Designing a minibinder against a phage tail protein

The surface covered by this binder, on a phage tail protein from Oscillospiraceae, consisted of an exposed strand edge carrying acidic side chains, a neighboring helix with a lysine and a hydrophobic patch, and the loops around them. The structures and binding effects described here were computed estimates that would need confirming by experiment.

The target sequence was: MSKKGKIKLDIGTRSFYMDGVKRSGGYIQEETKAVNGILRNISGKAAEIFQFSGRIAPSDKAYAWAALSENGGKTINFTADGVLYSGYILSEIEMDFQPDRMIGSLMIKLRGAE

The starting minibinder, 66 residues long, was: SVRELLRRARRELERAERRARAEAAAQGKSLRYRWRFRLERLPGAGGSDDDASRWRLEPTFEPEIN

Computed backbone of the complex, before any changes:
Amino acid sequence: MSKKGKIKLDIGTRSFYMDGVKRSGGYIQEETKAVNGILRNISGKAAEIFQFSGRIAPSDKAYAWAALSENGGKTINFTADGVLYSGYILSEIEMDFQPDRMIGSLMIKLRGAE
Amino acid sequence: SVRELLRRARRELERAERRARAEAAAQGKSLRYRWRFRLERLPGAGGSDDDASRWRLEPTFEPEIN
């Protein structure tokens, strides 16, 4: 639990070293049907969601809050391990702290702005 | 402004945390807690992103005293 997370998440001027990432949405729904049936090609885009999970010391709550305060309420770009992702909203930050642990858990969610 | 919404939510959660810590201490118990901020852009006409009416903020504080 003392190791720095391997995923460097950059949001504005703030950086978080996260342990994991889950990405969902953003796929294009295509239904191609050879014809004796109907060729149907529905291009749609579900909202892309990146969910990063990691750790955070209680003393760093203000740093996480600063990321929300500086970047919330606008469309932003973020970088994860050097890859730039454009057009996102910082949609959720969650922190969970227990008294018998020196390190809490941090979750950051970024959602495609459309 | 959305900045004012965020500032107010933080104060609300800090106050809730202080109350939960005091309650746990009064009972001689431990406190686990979760801070959560959800920020959703509402659909509608344009305008400044800074406009509070463009956003819904859902602050949540979830204490557990064992």
């Amino acid at each position: 639990m003392s190791k720095k997370g391997k995923i460097k998440l950059d949001i504005g001027t703030r950086s978080f070293y996260m342990d994991g990432v889950k990405r969902s949405g953003g796929y294009i729904q295509e239904e191609t049907k050879a014809v004796n049936g109907i060729l149907r090609n529905i291009s749609g885009k579900a909202a892309e969601i990146f969910q990063f999970s990691g750790r955070i010391a209680p003393s760093d709550k203000a740093y996480a809050w600063a990321a929300l305060s500086e970047n919330g309420g606008k469309t932003i770009n973020f970088t994860a391990d050097g890859v730039l992702y454009s057009g996102y909203i910082l949609s959720e930050i969650e922190m969970d702290f227990q008294p018998d642990r020196m390190i809490g858990s941090l979750m950051i969610k970024l959602r495609g702005a459309e | 402004s959305v900045r004012e919404l965020l500032r107010r939510a933080r104060r609300e959660l800090e106050r809730a945390e202080r109350r939960a810590r005091a309650e746990a201490a009064a009972q001689g118990k431990s406190l686990r807690y979760r801070w959560r901020f959800r920020l959703e852009r509402l659909p509608g006409a344009g305008g400044s992103d800074d406009d509070a009416s463009r956003w819904r903020l859902e602050p949540t504080f979830e204490p557990e005293i064992n």

The binder's first strand paired with the target's edge from S91 to F97, while its first helix lay against the target helix bearing K61, W65 and L68. Each round mutated the incumbent, the best design so far, and was judged against it.

Round one combined E17->R and R38->Q. Binder E17, on the helix, had formed a salt bridge with target K61, and R38, on the first strand, another with target E92. The pair was expected to leave affinity about intact, so the incumbent stayed. R17 put a like charge near K61, while Q38 hydrogen-bonded to E92, suggesting that neither bridge was essential.

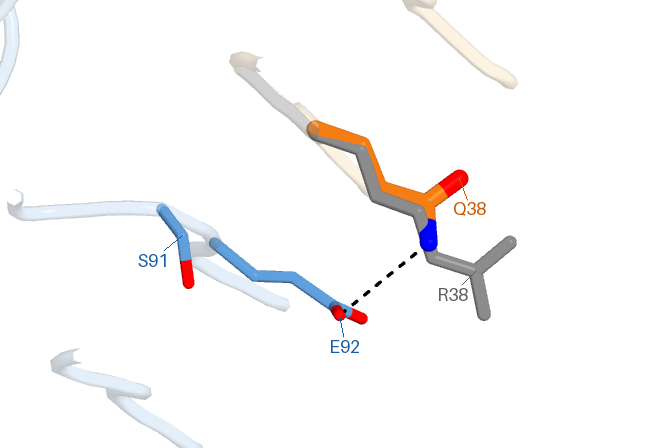
R38->Q is shown with target S91 and E92, with the old side chain gray, the new one orange and the target blue. In every panel, a dashed line is a polar contact in that particular model; the text goes by what most predictions agree on, which may be fewer bonds.

Round two made L31->K and R34->K in the first strand. L31 had only grazed target F97 to P99, whereas R34 had bridged to target E94 and D96. The variant was predicted to bind far worse. K34 kept only the E94 bridge, and binder Y33 lost its hydrogen bond to target K61. K31 remained peripheral, but either mutation could have been responsible.

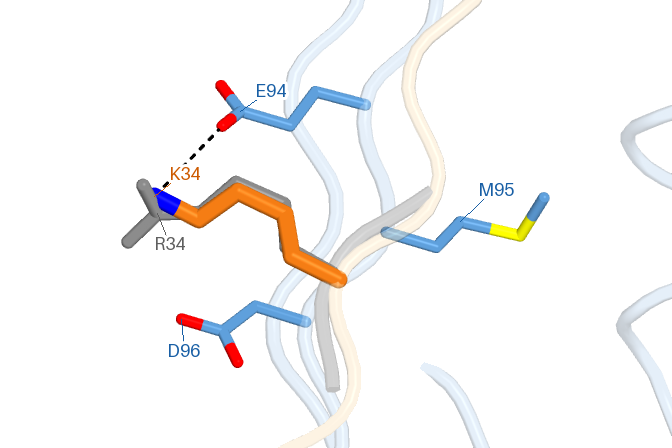
R34->K is shown with target E94, M95 and D96.

Round three tried R10->K and Y33->I. Helix residue R10 had rested against target W65, and strand residue Y33 had touched target F97 and hydrogen-bonded to K61. Modelled binding was roughly preserved, and the incumbent stood. K10 still met W65, and I33 lay against target F97 and P99, perhaps offsetting the lost bond.

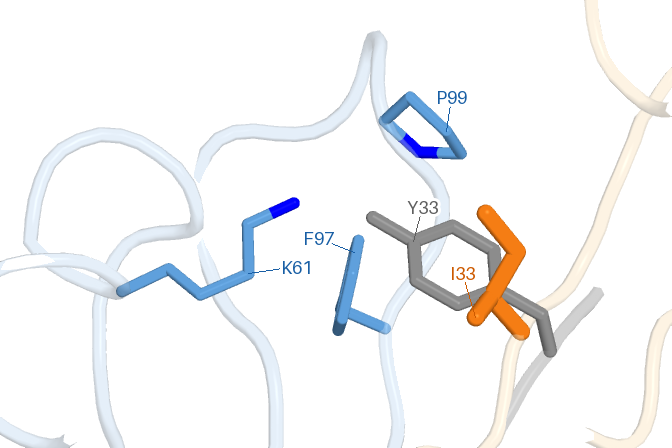
Y33->I is shown with target K61, F97 and P99.

Round four brought R3->N, Y33->A and L39->I. R3 had hydrogen-bonded to the backbone of target S69, Y33 had engaged K61 and F97, and L39 had touched target G72. Predicted association was on par with the incumbent, which remained. Those side-chain contacts faded, but I39 reached target L68 and the backbone pairing survived, which may explain the tolerance.

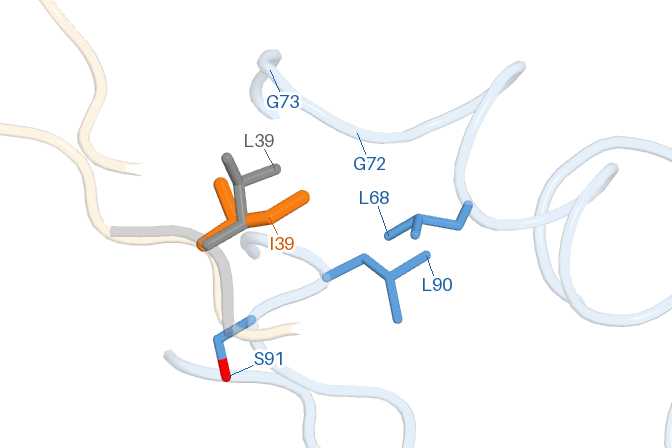
L39->I is shown with target L68, G72 and S91.

Round five made F37->I, at a strand position that sat against target W65 and L68 and paired with the backbone of I93. Computed affinity was raised, and this became the incumbent. I37 kept the same partners, and binder W35 gained contact with target M95. A smaller, beta-branched side chain, well suited to strands, may have let the surfaces settle together.

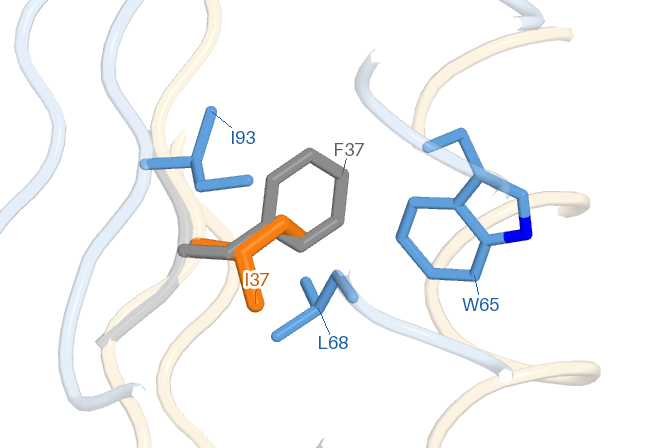
F37->I is shown with target W65, L68 and I93.

Round six tested R32->Y, where the strand arginine had bridged to target D96 and touched Q98. The variant was modelled as a weaker binder. Y32 lay against target F97 and Q98, apparently too little in this setting to replace the charge pair.

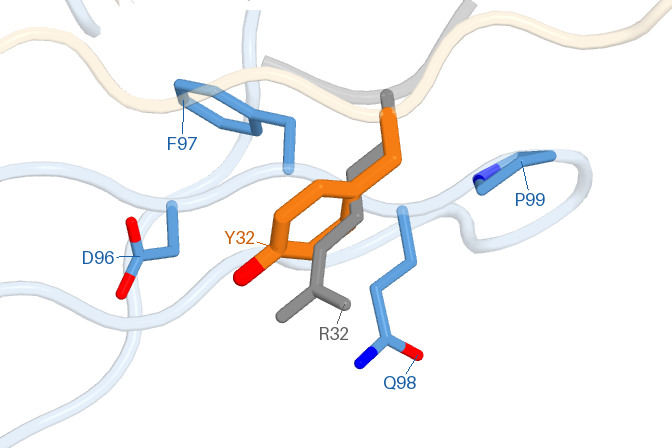
R32->Y is shown with target D96, F97 and Q98.

Round seven joined L31->Y, Y33->T and R34->M. L31 had skimmed target Q98 and P99, Y33 had engaged K61 and F97, and R34 had bridged to E94 and D96. Together they were expected to lower affinity greatly. Y31 stayed marginal, T33 kept only its backbone bond, and M34 touched both acids without a charge. The losses may have added up, though none was isolated.

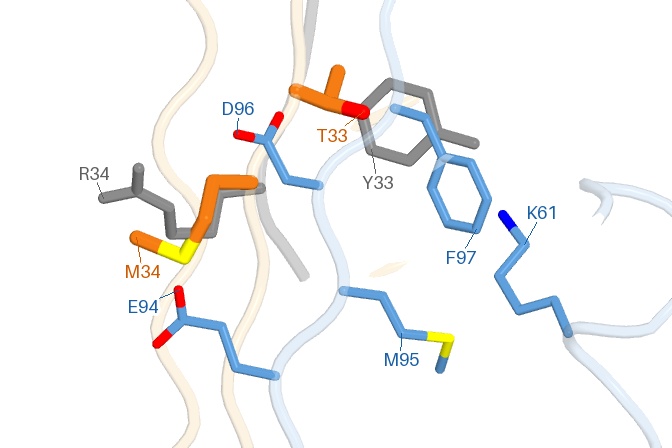
Y33->T and R34->M are shown with target K61, E94, D96 and F97.

Round eight made L31->P, R38->N and W55->I. L31 had been peripheral, R38 had bridged to target E92, and W55, on the second strand, had covered target G73 and I89. The variant was predicted to bind far worse. The bridge and the contact between position 55 and I89 disappeared. Proline, lacking a backbone amide hydrogen, may also have disturbed the strand.

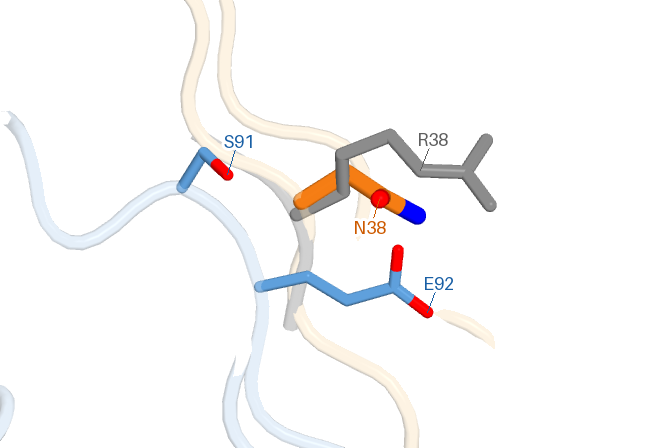
R38->N is shown with target S91 and E92.

Round nine paired S30->F with W55->T. Loop residue S30 had touched target P99, and W55 had covered G73 and I89. Computed binding was diminished. F30 still met P99, but T55 scarcely reached G73 and missed I89, hinting that this position needed bulk.

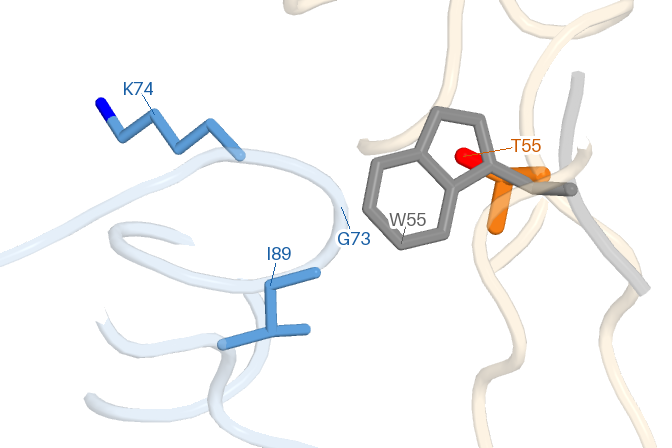
W55->T is shown with target G73, K74 and I89.

Round ten tried R10->N, on the helix against target W65. Predicted association was about level with the incumbent, which was kept. N10 still touched W65, as lysine had, so the contact seemed to require no charge.

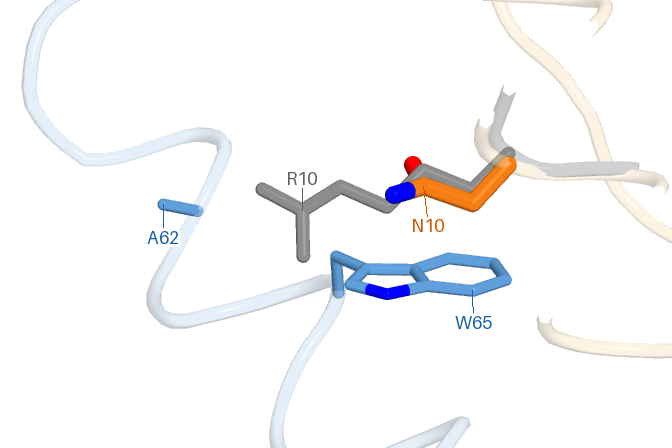
R10->N is shown with target A62 and W65.

Round eleven combined R32->Y, W35->E and T60->V. R32 had bridged to target D96, strand residue W35 had leaned on target W65 and M95, and T60, on the second strand, had no lasting target contact. Predicted affinity was raised, and all three were carried forward. E35 formed a salt bridge with target K61 and Y32 spread over D96, F97 and Q98, although binder R34 lost both its bridges. Since R32->Y alone had hurt, the new charge pair was a plausible contributor, though not an isolated one.

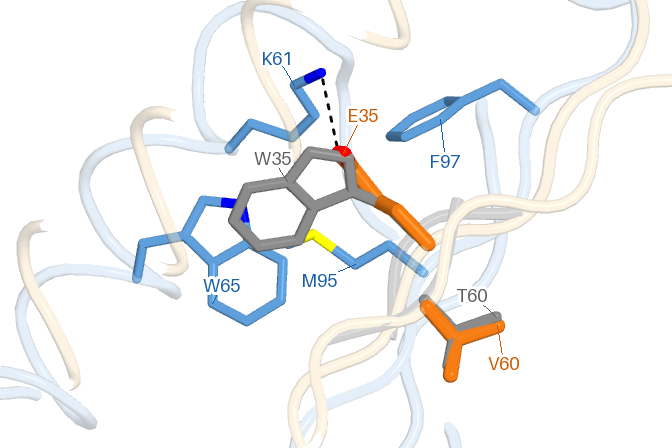
W35->E and T60->V are shown with target K61, W65 and M95.

Round twelve made E35->P, replacing the glutamate that bridged to target K61 and touched W65. The variant was modelled as a compromised binder. P35 contacted target W65, M95 and F97 and kept a backbone bond to M95, so the missing charge was a likely cause, perhaps along with strain in the strand.

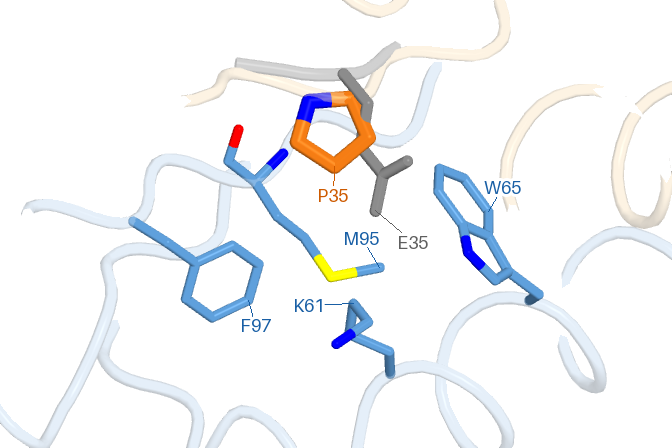
E35->P is shown with target K61, W65, M95 and F97.

Round thirteen introduced E17->R and I37->E. E17 had bridged to target K61, and I37 had nestled against W65 and L68. The pair was expected to lower affinity sharply, and the binder could not be placed reliably. Because E17->R had been tolerated earlier, suspicion fell on putting a charge into the hydrophobic patch.

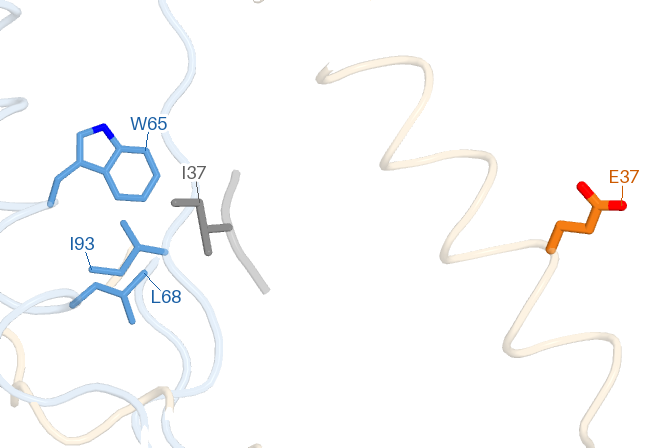
I37->E is shown laid onto the earlier design's pose, with target W65, L68 and I93.

Round fourteen tested E35->Y, again at the glutamate facing target K61 and W65. This variant was predicted to bind worse. Y35 touched target M95, and binder R34 regained its bridges, but the pairing of position 35 with K61 was gone. As with proline, that pointed to a preference for an acid.

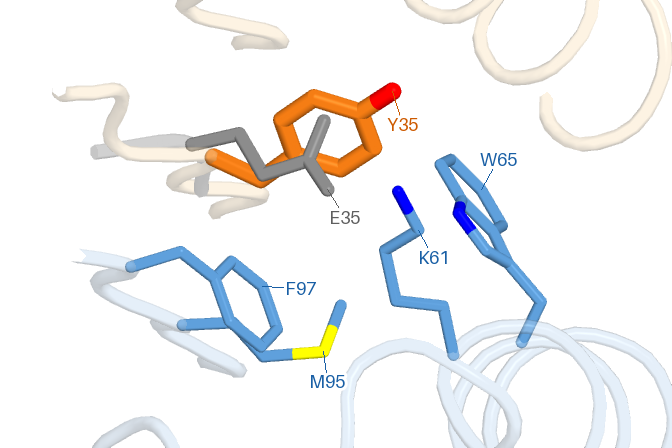
E35->Y is shown with target K61, W65 and M95.

Round fifteen brought D49->E and L57->V. Loop residue D49 had just brushed target G73, and L57, on the second strand, had made no consistent target contact. Computed binding was enhanced, and both joined the incumbent. E49 hydrogen-bonded to target T75, probably thanks to its longer reach, though V57 could have helped indirectly without touching the target.

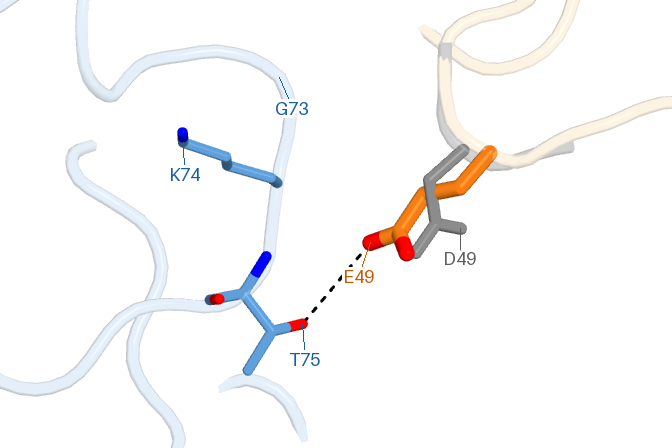
D49->E is shown with target G73, K74 and T75.

Round sixteen made Y33->L, R36->K and I37->S along the first strand. Y33 had engaged target K61 and F97, R36 had bridged to E94, and I37 had covered W65 and L68. Predicted association was strongly disfavored, with no trustworthy arrangement of the complex. A small polar serine plausibly left the patch unfilled, but the three effects could not be separated.

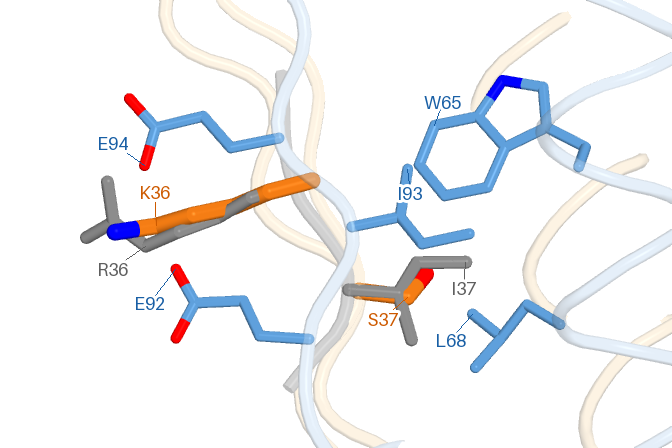
I37->S and R36->K are shown with target W65, L68, E92 and E94.

Round seventeen tried I37->F, restoring the original residue where isoleucine met target W65 and L68. Computed affinity was lowered by a large margin. F37 kept those partners, but binder L6 lost target L68 and binder Y32 lost target D96. The larger ring may have crowded the interface.

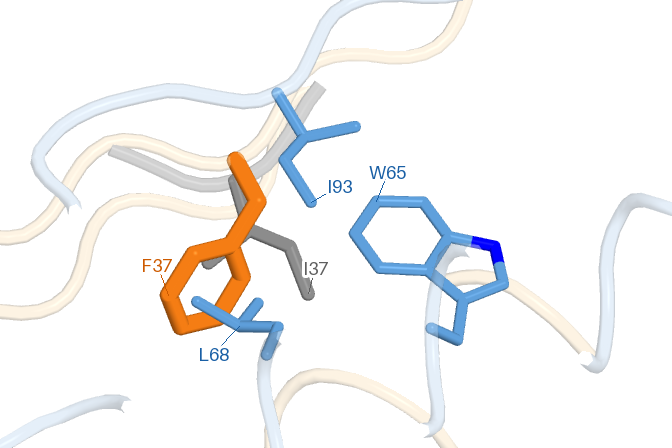
I37->F is shown with target W65, L68 and I93.

Round eighteen paired S48->P, in a loop, with V60->T, on the second strand, where neither residue had held a target contact. The variant was modelled as roughly equivalent to the incumbent and was not adopted. Neither new residue engaged the target, suggesting that V60 had mattered little in round eleven.

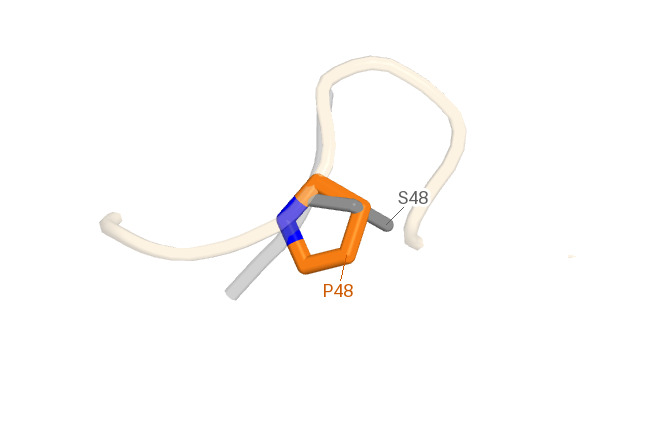
S48->P is shown with no target residue near enough to draw.

Round nineteen made R38->I, at the arginine bridging to target E92. It was expected to leave affinity about intact, and the incumbent stayed. I38 still touched E92, and binder R34 regained a bridge to target E94, so a charge at position 38 again looked dispensable.

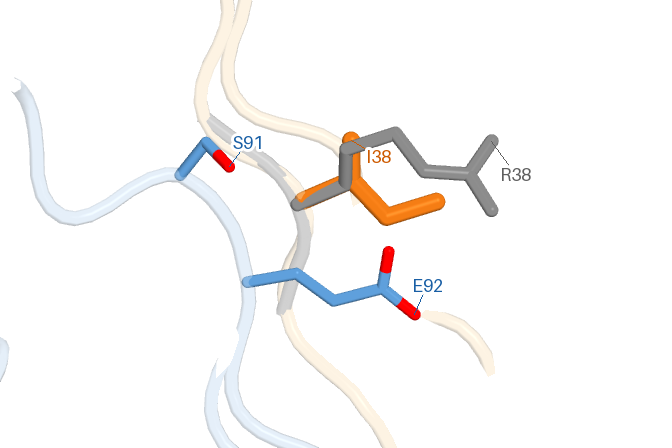
R38->I is shown with target S91 and E92.

The best design came from round fifteen. It carried R32->Y, W35->E, F37->I, D49->E, L57->V and T60->V, had a confidently modelled interface, and was predicted to bind far better than the start.

Its sequence was: SVRELLRRARRELERAERRARAEAAAQGKSLYYRERIRLERLPGAGGSEDDASRWRVEPVFEPEIN

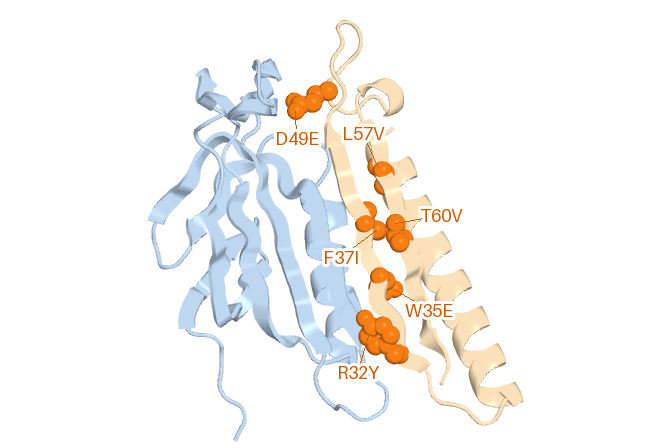
The whole final complex is shown with the target pale blue, the binder pale orange and the changed side chains as orange spheres.

So what did this target want? The predictions favored a binder strand whose positions 33, 35, 37 and 39 paired with the backbone of target F97, M95, I93 and S91. The clearest side-chain preferences were isoleucine at 37, against target W65 and L68, and glutamate at 35, facing target K61. With less certainty, since these were changed only alongside other positions, they favored tryptophan at 55 over target G73 and I89, glutamate at 49 reaching target T75, and arginine at 34 beside target E94 and D96. Binder positions 10, 33 and 38 were more forgiving.

The predictions argued against phenylalanine at 37, probably against polar or charged residues there, and against proline or tyrosine at 35. Tyrosine at 32 was unfavorable when introduced alone. Binder L31 also deserved caution, because every variant that changed it was predicted to bind far worse, although each carried other mutations and its own faint contacts offered no explanation.